Single-residue replacements in a minibinder against a type III secretion co-chaperone

The target is an EscE/YscE/SsaE family type III secretion system needle protein co-chaperone from Burkholderiales.

Target sequence: MPFKELNAQMQLVDELIPIRDKLQSLLMTNPVLNDQRYRASKVNLEKAMHSIISAADAIGYTPRQDE

Starting binder sequence: SAEEAIREVIDILERVRSLIELALEYASGEQRRYYERTKKAIEEKLKELRAGGDIDYEKLVEFLMNLLDFIDEFIEDPRERIKELMS

The two are predicted to dock like this:
């Protein structure tokens, strides 16, 4: 890779860093987006718990139903 | 407000797209295809957001988190190439 092109890439990186920080801040602190981020994580956690329960049931280990 | 959040998302997407367009001037091979796919995904999301219909915020957040991952990879790649050249 020529040094000229790599230097251009690094200039783009320098411009992208503040945009990245703004996006992260928006996702973490904006109440509309942060609420939906939480809900998406909750759905994924519930799916993971279901997979664990199903695996445990397949090997004969069954947690209490209402836990 | 929801309208303010969406305007900020649109601004971010436009800025990332513009930077990807510049990166495409020197990208090649699989990296170029990855940047092109990402640019296309951003353009499609912008079209959805600008159309003013109901927004699926759960899917929007998922898209934005994936975009954050892309940006982190973009930042890291040339830093690793510089380290390799300087070693």
């Amino acid at each position: 890779m020529p040094f000229k092109e790599l230097n251009a890439q690094m200039q783009l990186v320098d411009e992208l860093i503040p945009i990245r920080d703004k996006l992260q801040s928006l996702l973490m602190t904006n109440p509309v987006l942060n609420d939906q981020r939480y809900r998406a994580s909750k759905v994924n956690l519930e799916k993971a718990m279901h997979s664990i329960i199903s695996a445990a049931d397949a090997i004969g280990y069954t947690p209490r139903q209402d836990e | 407000s929801a309208e303010e959040a969406i305007r900020e998302v649109i601004d971010i997407l436009e800025r990332v797209r513009s930077l990807i367009e510049l990166a495409l001037e020197y990208a090649s091979g699989e990296q170029r295809r990855y940047y092109e796919r990402t640019k296309k995904a951003i353009e499609e999301k912008l079209k959805e957001l600008r159309a003013g219909g109901d927004i699926d915020y759960e899917k929007l957040v998922e898209f934005l988190m994936n975009l954050l991952d892309f940006i982190d990879e973009f930042i890291e790649d040339p830093r690793e190439r510089i380290k390799e050249l300087m070693s």

All structures and binding effects described here are computed predictions rather than experimental measurements.

The first design carries V16W in helix 1 of the binder, and the replacement is predicted to undermine the interaction. V16 only grazes target L16 and I19, and the tryptophan variant cannot be placed reliably on the target. The large indole ring may not fit the space available. The starting binder remains the parent sequence, which changes only when a design improves on it.

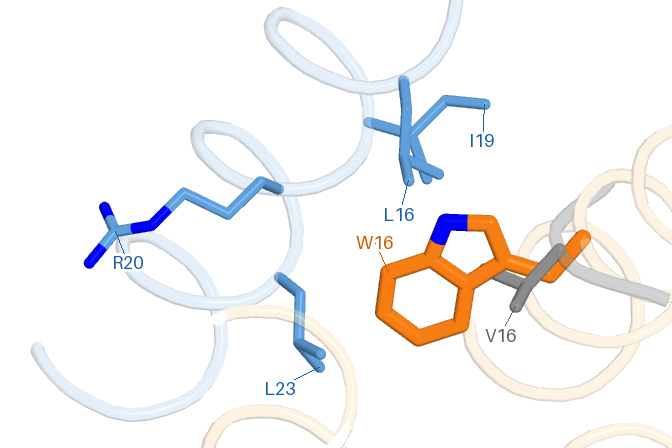
V16W laid onto the parent pose near target L16, I19, R20 and L23, with the old side chain gray, the new one orange and target residues blue. Only one of the repeated predictions is pictured each time, with dashes for its possible hydrogen bonds; the text goes by what most predictions agree on, which may be fewer bonds.

With L85V in binder helix 3, predicted affinity for the target is maintained. L85 lies at the edge of target L6, and the shorter valine makes no stable contact, so there appears to be little to lose. The replacement is not retained.

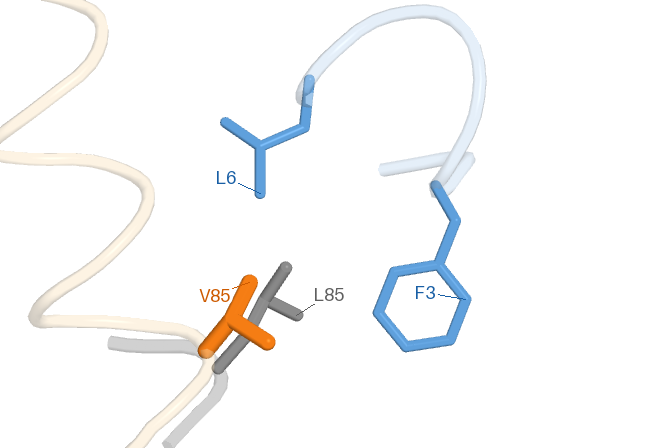
L85V with target F3 and L6.

The predicted outcome of E8I, in helix 1, is a loss of target engagement. Binder E8 rests against target L26, whereas the isoleucine variant has no dependable binding orientation. A nonpolar side chain would ordinarily suit a neighboring leucine, and the contacts do not explain the result. The parent sequence keeps E8.

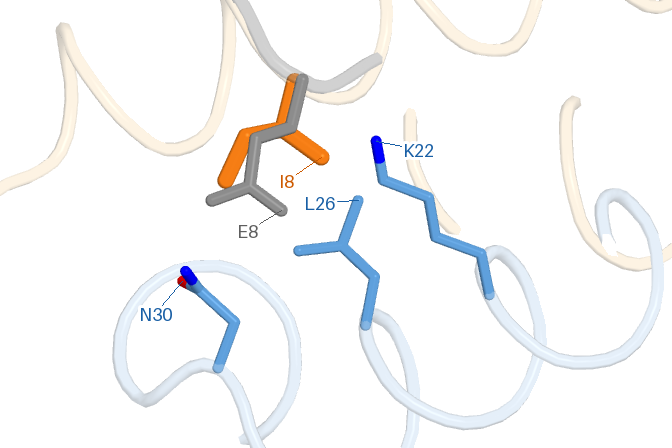
E8I laid onto the parent pose, with target K22, L26 and N30.

The modelled grip of the R50K variant neither tightens nor loosens. Neither arginine nor lysine at this helix 2 position holds a contact with the target, and the positive charge is conserved, which probably accounts for the tolerance. The parent sequence is unchanged.

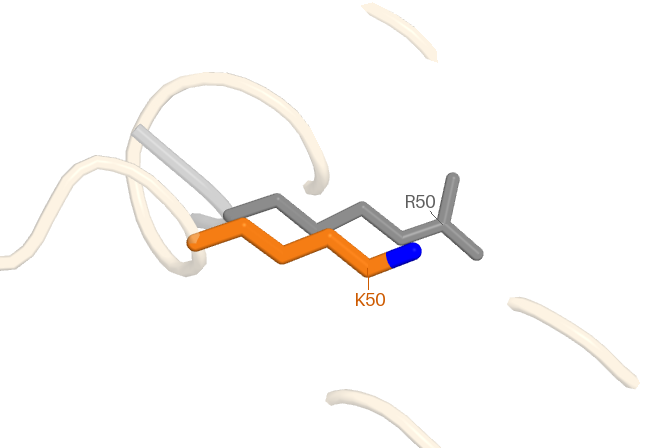
R50K, with no target residue near enough to be drawn.

The I75L form of the binder is predicted to grip the target about as tightly as the parent sequence. In helix 3, I75 lies against target V13, I17 and R20. Leucine keeps the first two and exchanges R20 for L16, so one packing contact plausibly compensates for another. I75 is kept.

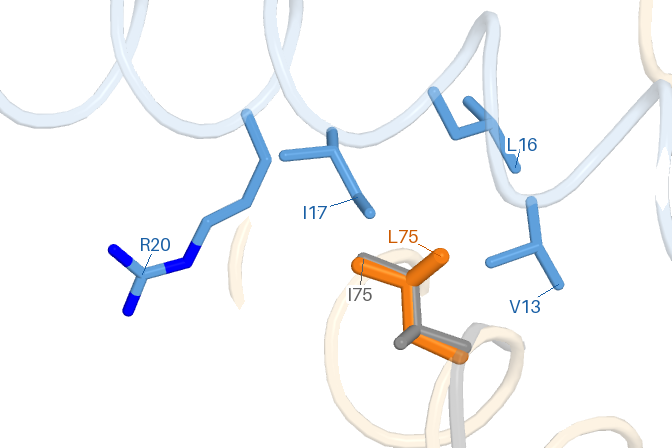
I75L with target V13, L16, I17 and R20, the parent binder laid onto the new pose.

With I82Q, near the end of helix 3, the computed interaction is undisturbed. The polar glutamine gives up the isoleucine's contacts with target L6 and M10, while binder M65 picks up target L27 and A40. Either this peripheral packing contributes little or the gains elsewhere offset it. The design is set aside.

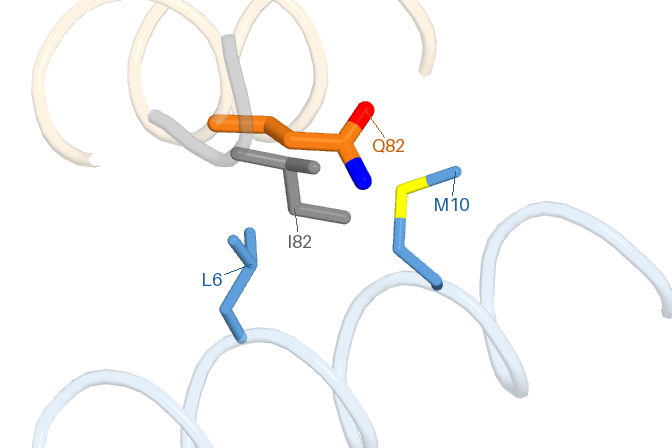
I82Q with target L6 and M10.

The next design introduces V9A in helix 1, and expected affinity is maintained. V9 brushes target L26 and L33, and alanine brushes only L26. Nearby, binder A5 meets target L33 and binder S1 forms a backbone hydrogen bond to target N30. The bulk of valine seems dispensable, but removing it brings no advantage and V9 stays.

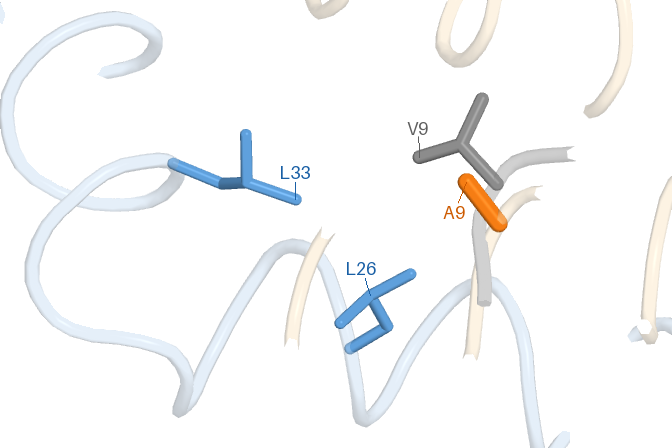
V9A with target L26 and L33.

The outcome of I75M for predicted target engagement is no change. Like leucine, methionine contacts target V13, L16 and I17 and no longer meets R20. The site appears to accept differently shaped nonpolar side chains of sufficient reach. The parent sequence retains isoleucine.

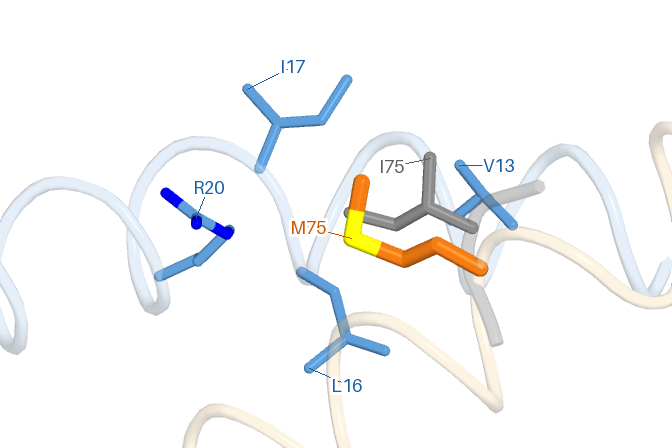
I75M with target V13, L16, I17 and R20.

The predicted grip of the I12V variant is neither tighter nor looser. I12, in binder helix 1, spans target K22 and L23, and the smaller valine reaches only L23. Binder E8 now lies against target K22 and forms a salt bridge with it, which may make up the difference. The replacement is not carried forward.

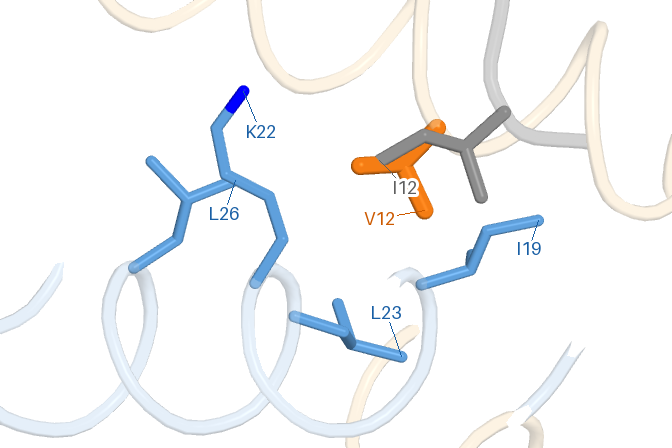
I12V with target I19, K22, L23 and L26.

The Q31R form of the binder is predicted to grip the target more tightly. Q31, in helix 2, has only a glancing contact with target Q9, and arginine has no persistent contact at all. The new packing is distant, between binder E58 and target R39. An indirect effect of charge or helix stability is possible, but the local contacts do not explain the gain. This design becomes the parent sequence.

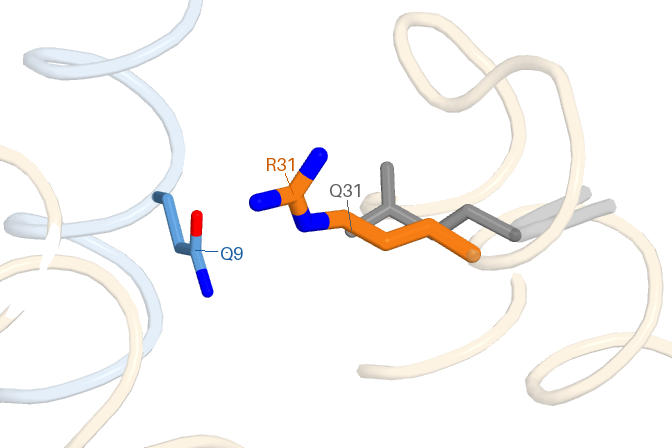
Q31R with target Q9.

Adding E8A to the new parent sequence leaves the modelled interaction undisturbed. Alanine sits against target L26 as glutamate does, suggesting that this contact needs only the part of the side chain nearest the backbone and does not depend on the charge. E8 is kept.

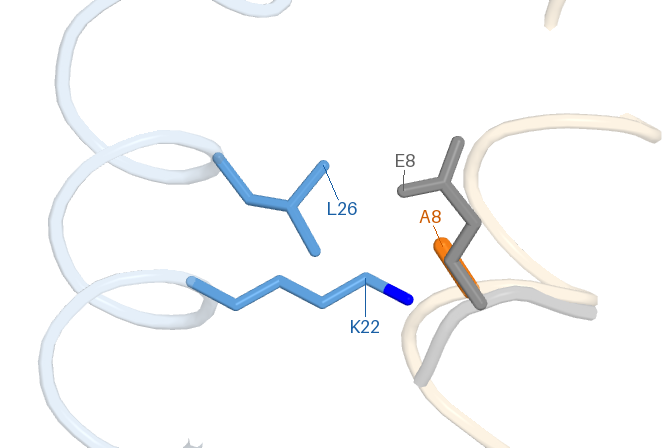
E8A with target K22 and L26.

With I75V, predicted affinity for the target worsens. Valine keeps target V13 and I17 but loses R20, and unlike leucine and methionine it does not gain L16 in exchange. The contact between binder E58 and target R39 also disappears. Valine is probably too short to fill this site, and the design is dropped.

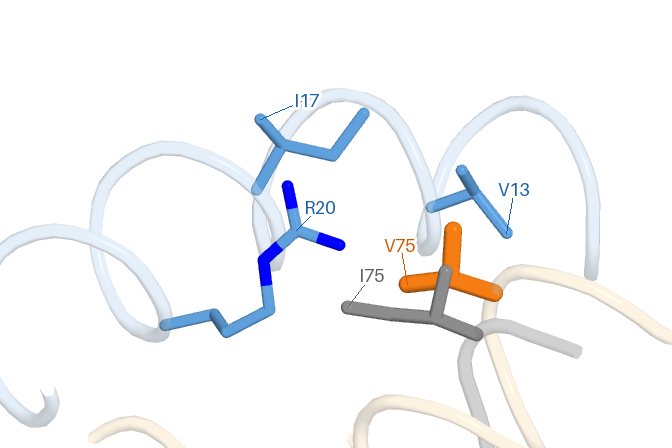
I75V with target V13, I17 and R20.

The computed outcome of E58R, in helix 3, is no change in engagement. E58 lies against target R39, whereas arginine meets target Y38 and hydrogen bonds to the backbone of R37. Binder Y57 and V61 also shift their contacts to target Y38, both losing Q36. The new hydrogen bond thus seems part of an even exchange, and the parent sequence stands.

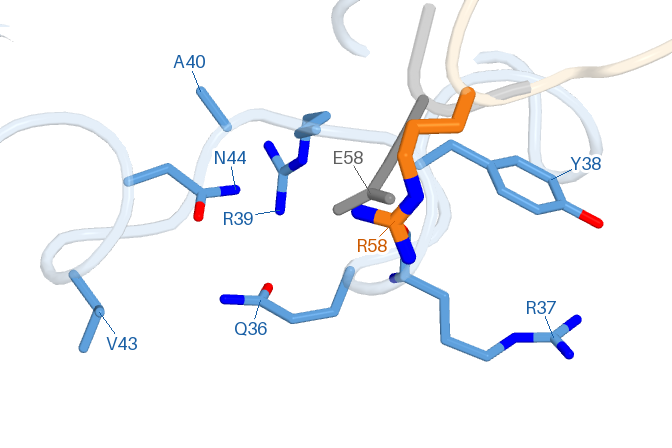
E58R with target residues including Q36, R37, Y38 and R39.

When E8I is made in the Q31R background, the predicted grip neither tightens nor loosens. Isoleucine preserves the contact with target L26, as alanine does. The earlier loss with the same replacement may therefore reflect the sequence background or uncertainty in the prediction, rather than a need for glutamate. The replacement is not adopted.

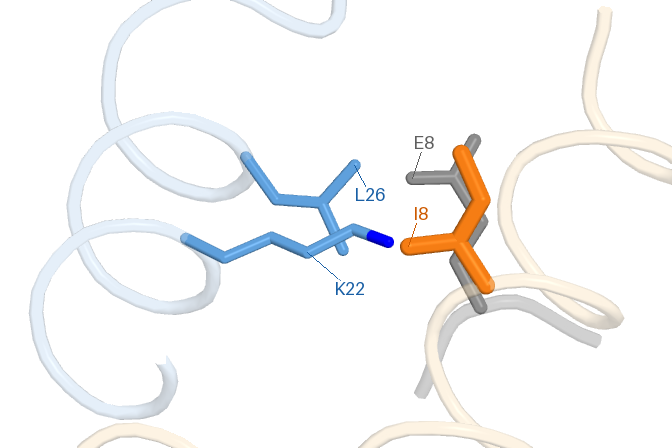
E8I with target K22 and L26.

The P78A form of the binder is predicted to grip the target far more tightly. In helix 3, proline contacts target Q9, M10 and V13, whereas alanine contacts L12. Binder L19 also gains target L12, binder L22 gains target A8 and Q11, and binder F74 and I75 both leave target V13. Proline restricts the backbone and lacks the amide hydrogen used in helical hydrogen bonding, so alanine may allow a more regular helix and a better seating of the target. The design, carrying Q31R and P78A, becomes the parent sequence.

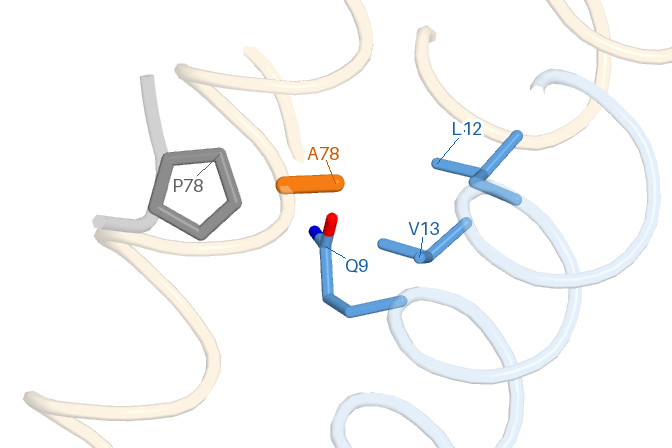
P78A with target Q9, L12 and V13, the parent binder laid onto the new pose.

Due to L64Y in helix 3, the predicted interaction is undermined. Tyrosine keeps the leucine's contacts with target L23 and L27, adds L26 and hydrogen bonds to the backbone of L23. One turn away, however, binder L68 loses target R20. The bulkier, more polar ring may disturb neighboring packing by more than its added contacts repay. L64 is retained.

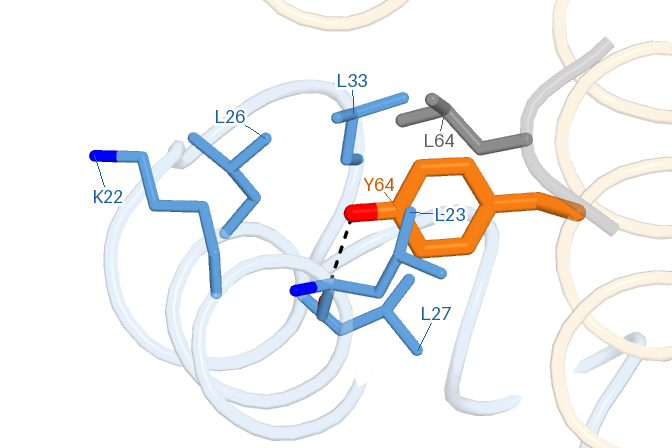
L64Y with target K22, L23, L26, L27 and L33.

With I12R, computed affinity is maintained. Arginine covers target K22 and L23 as isoleucine does and adds I19, presumably through its aliphatic stem. Binder R15 gains a salt bridge with target E15, but binder E8 and L64 lose target L26 and L23, respectively. The changes appear to cancel, and I12 stays.

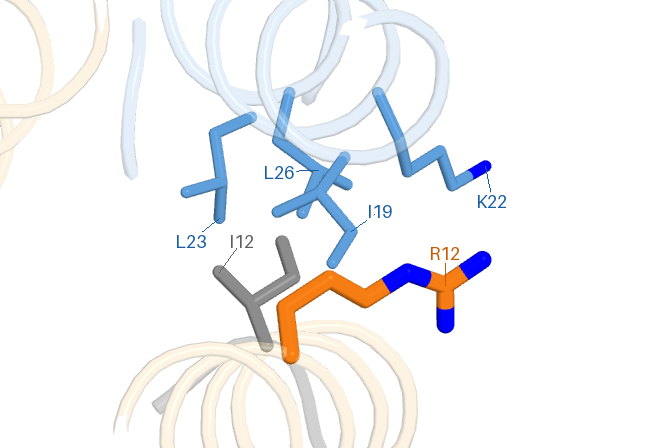
I12R with target I19, K22, L23 and L26.

The expected outcome of L67F, in helix 3, is unchanged engagement. Leucine sits against target L23, which phenylalanine only skims, while binder V16 gains a contact with target I19. The ring seems to be accommodated without adding useful packing, and it is not carried forward.

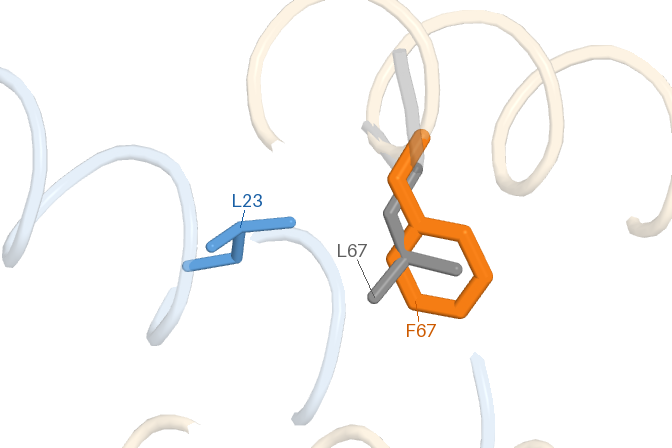
L67F with target L23.

The modelled grip of the Y26F variant holds steady. At this helix 1 position, phenylalanine keeps the tyrosine's contacts with target E5 and A8 and adds K4. This suggests that the ring supplies the contact and the hydroxyl contributes little. The parent sequence keeps Y26.

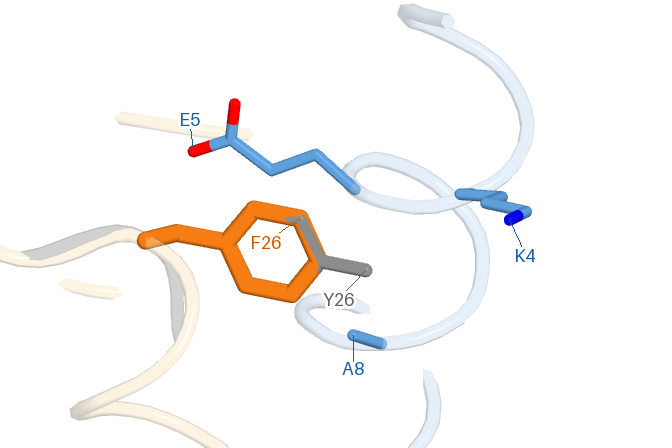
Y26F with target K4, E5 and A8, the parent binder laid onto the new pose.

The best design overall carries Q31R and P78A. It is predicted to bind far better than the starting binder, and its interface is modelled with confidence.

Final binder sequence: SAEEAIREVIDILERVRSLIELALEYASGERRRYYERTKKAIEEKLKELRAGGDIDYEKLVEFLMNLLDFIDEFIEDARERIKELMS

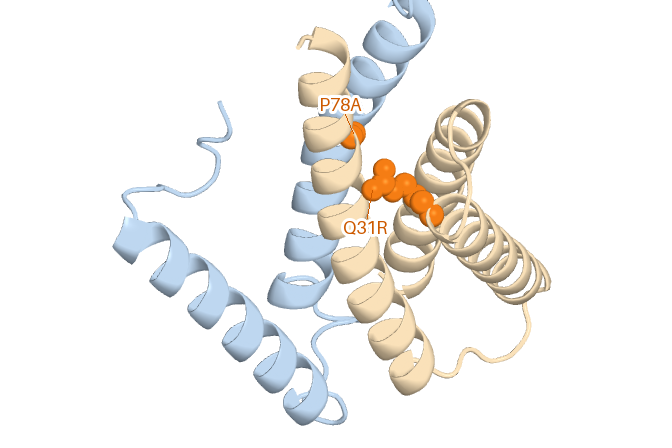
The final complex, with the target pale blue, the binder pale orange and the Q31R and P78A side chains as orange spheres.

The predictions favor a binder that lays two helices along the target's nonpolar face of L12, L16, I19, L23 and L27. Binder helix 1 supplies I12, R15, L19 and L22, with an aromatic ring at position 26 beside target E5 and A8. Binder helix 3 supplies the hydrophobic L64, L67, L68, I71, F74 and I75, and continues through I82, L85 and M86 around target L6. Complementary charges accompany this packing, with binder D72 paired to target R20 and binder R81 to target E5. Many of these positions are never varied, so their roles rest on the modelled structure alone.

Among the binder positions tested, the predictions most strongly favor alanine over proline at 78, and they also favor arginine at 31 for reasons the contacts leave open. Position 75 calls for a nonpolar side chain larger than valine, with isoleucine, leucine and methionine performing alike. Positions 9, 12, 50, 58, 67, 82 and 85 tolerate the replacements tried, while position 8 gives mixed results and no gain. The predictions disfavor tryptophan at 16, tyrosine at 64 and valine at 75, which suggests that matching side-chain size to this face matters more than adding contacts or hydrogen bonds.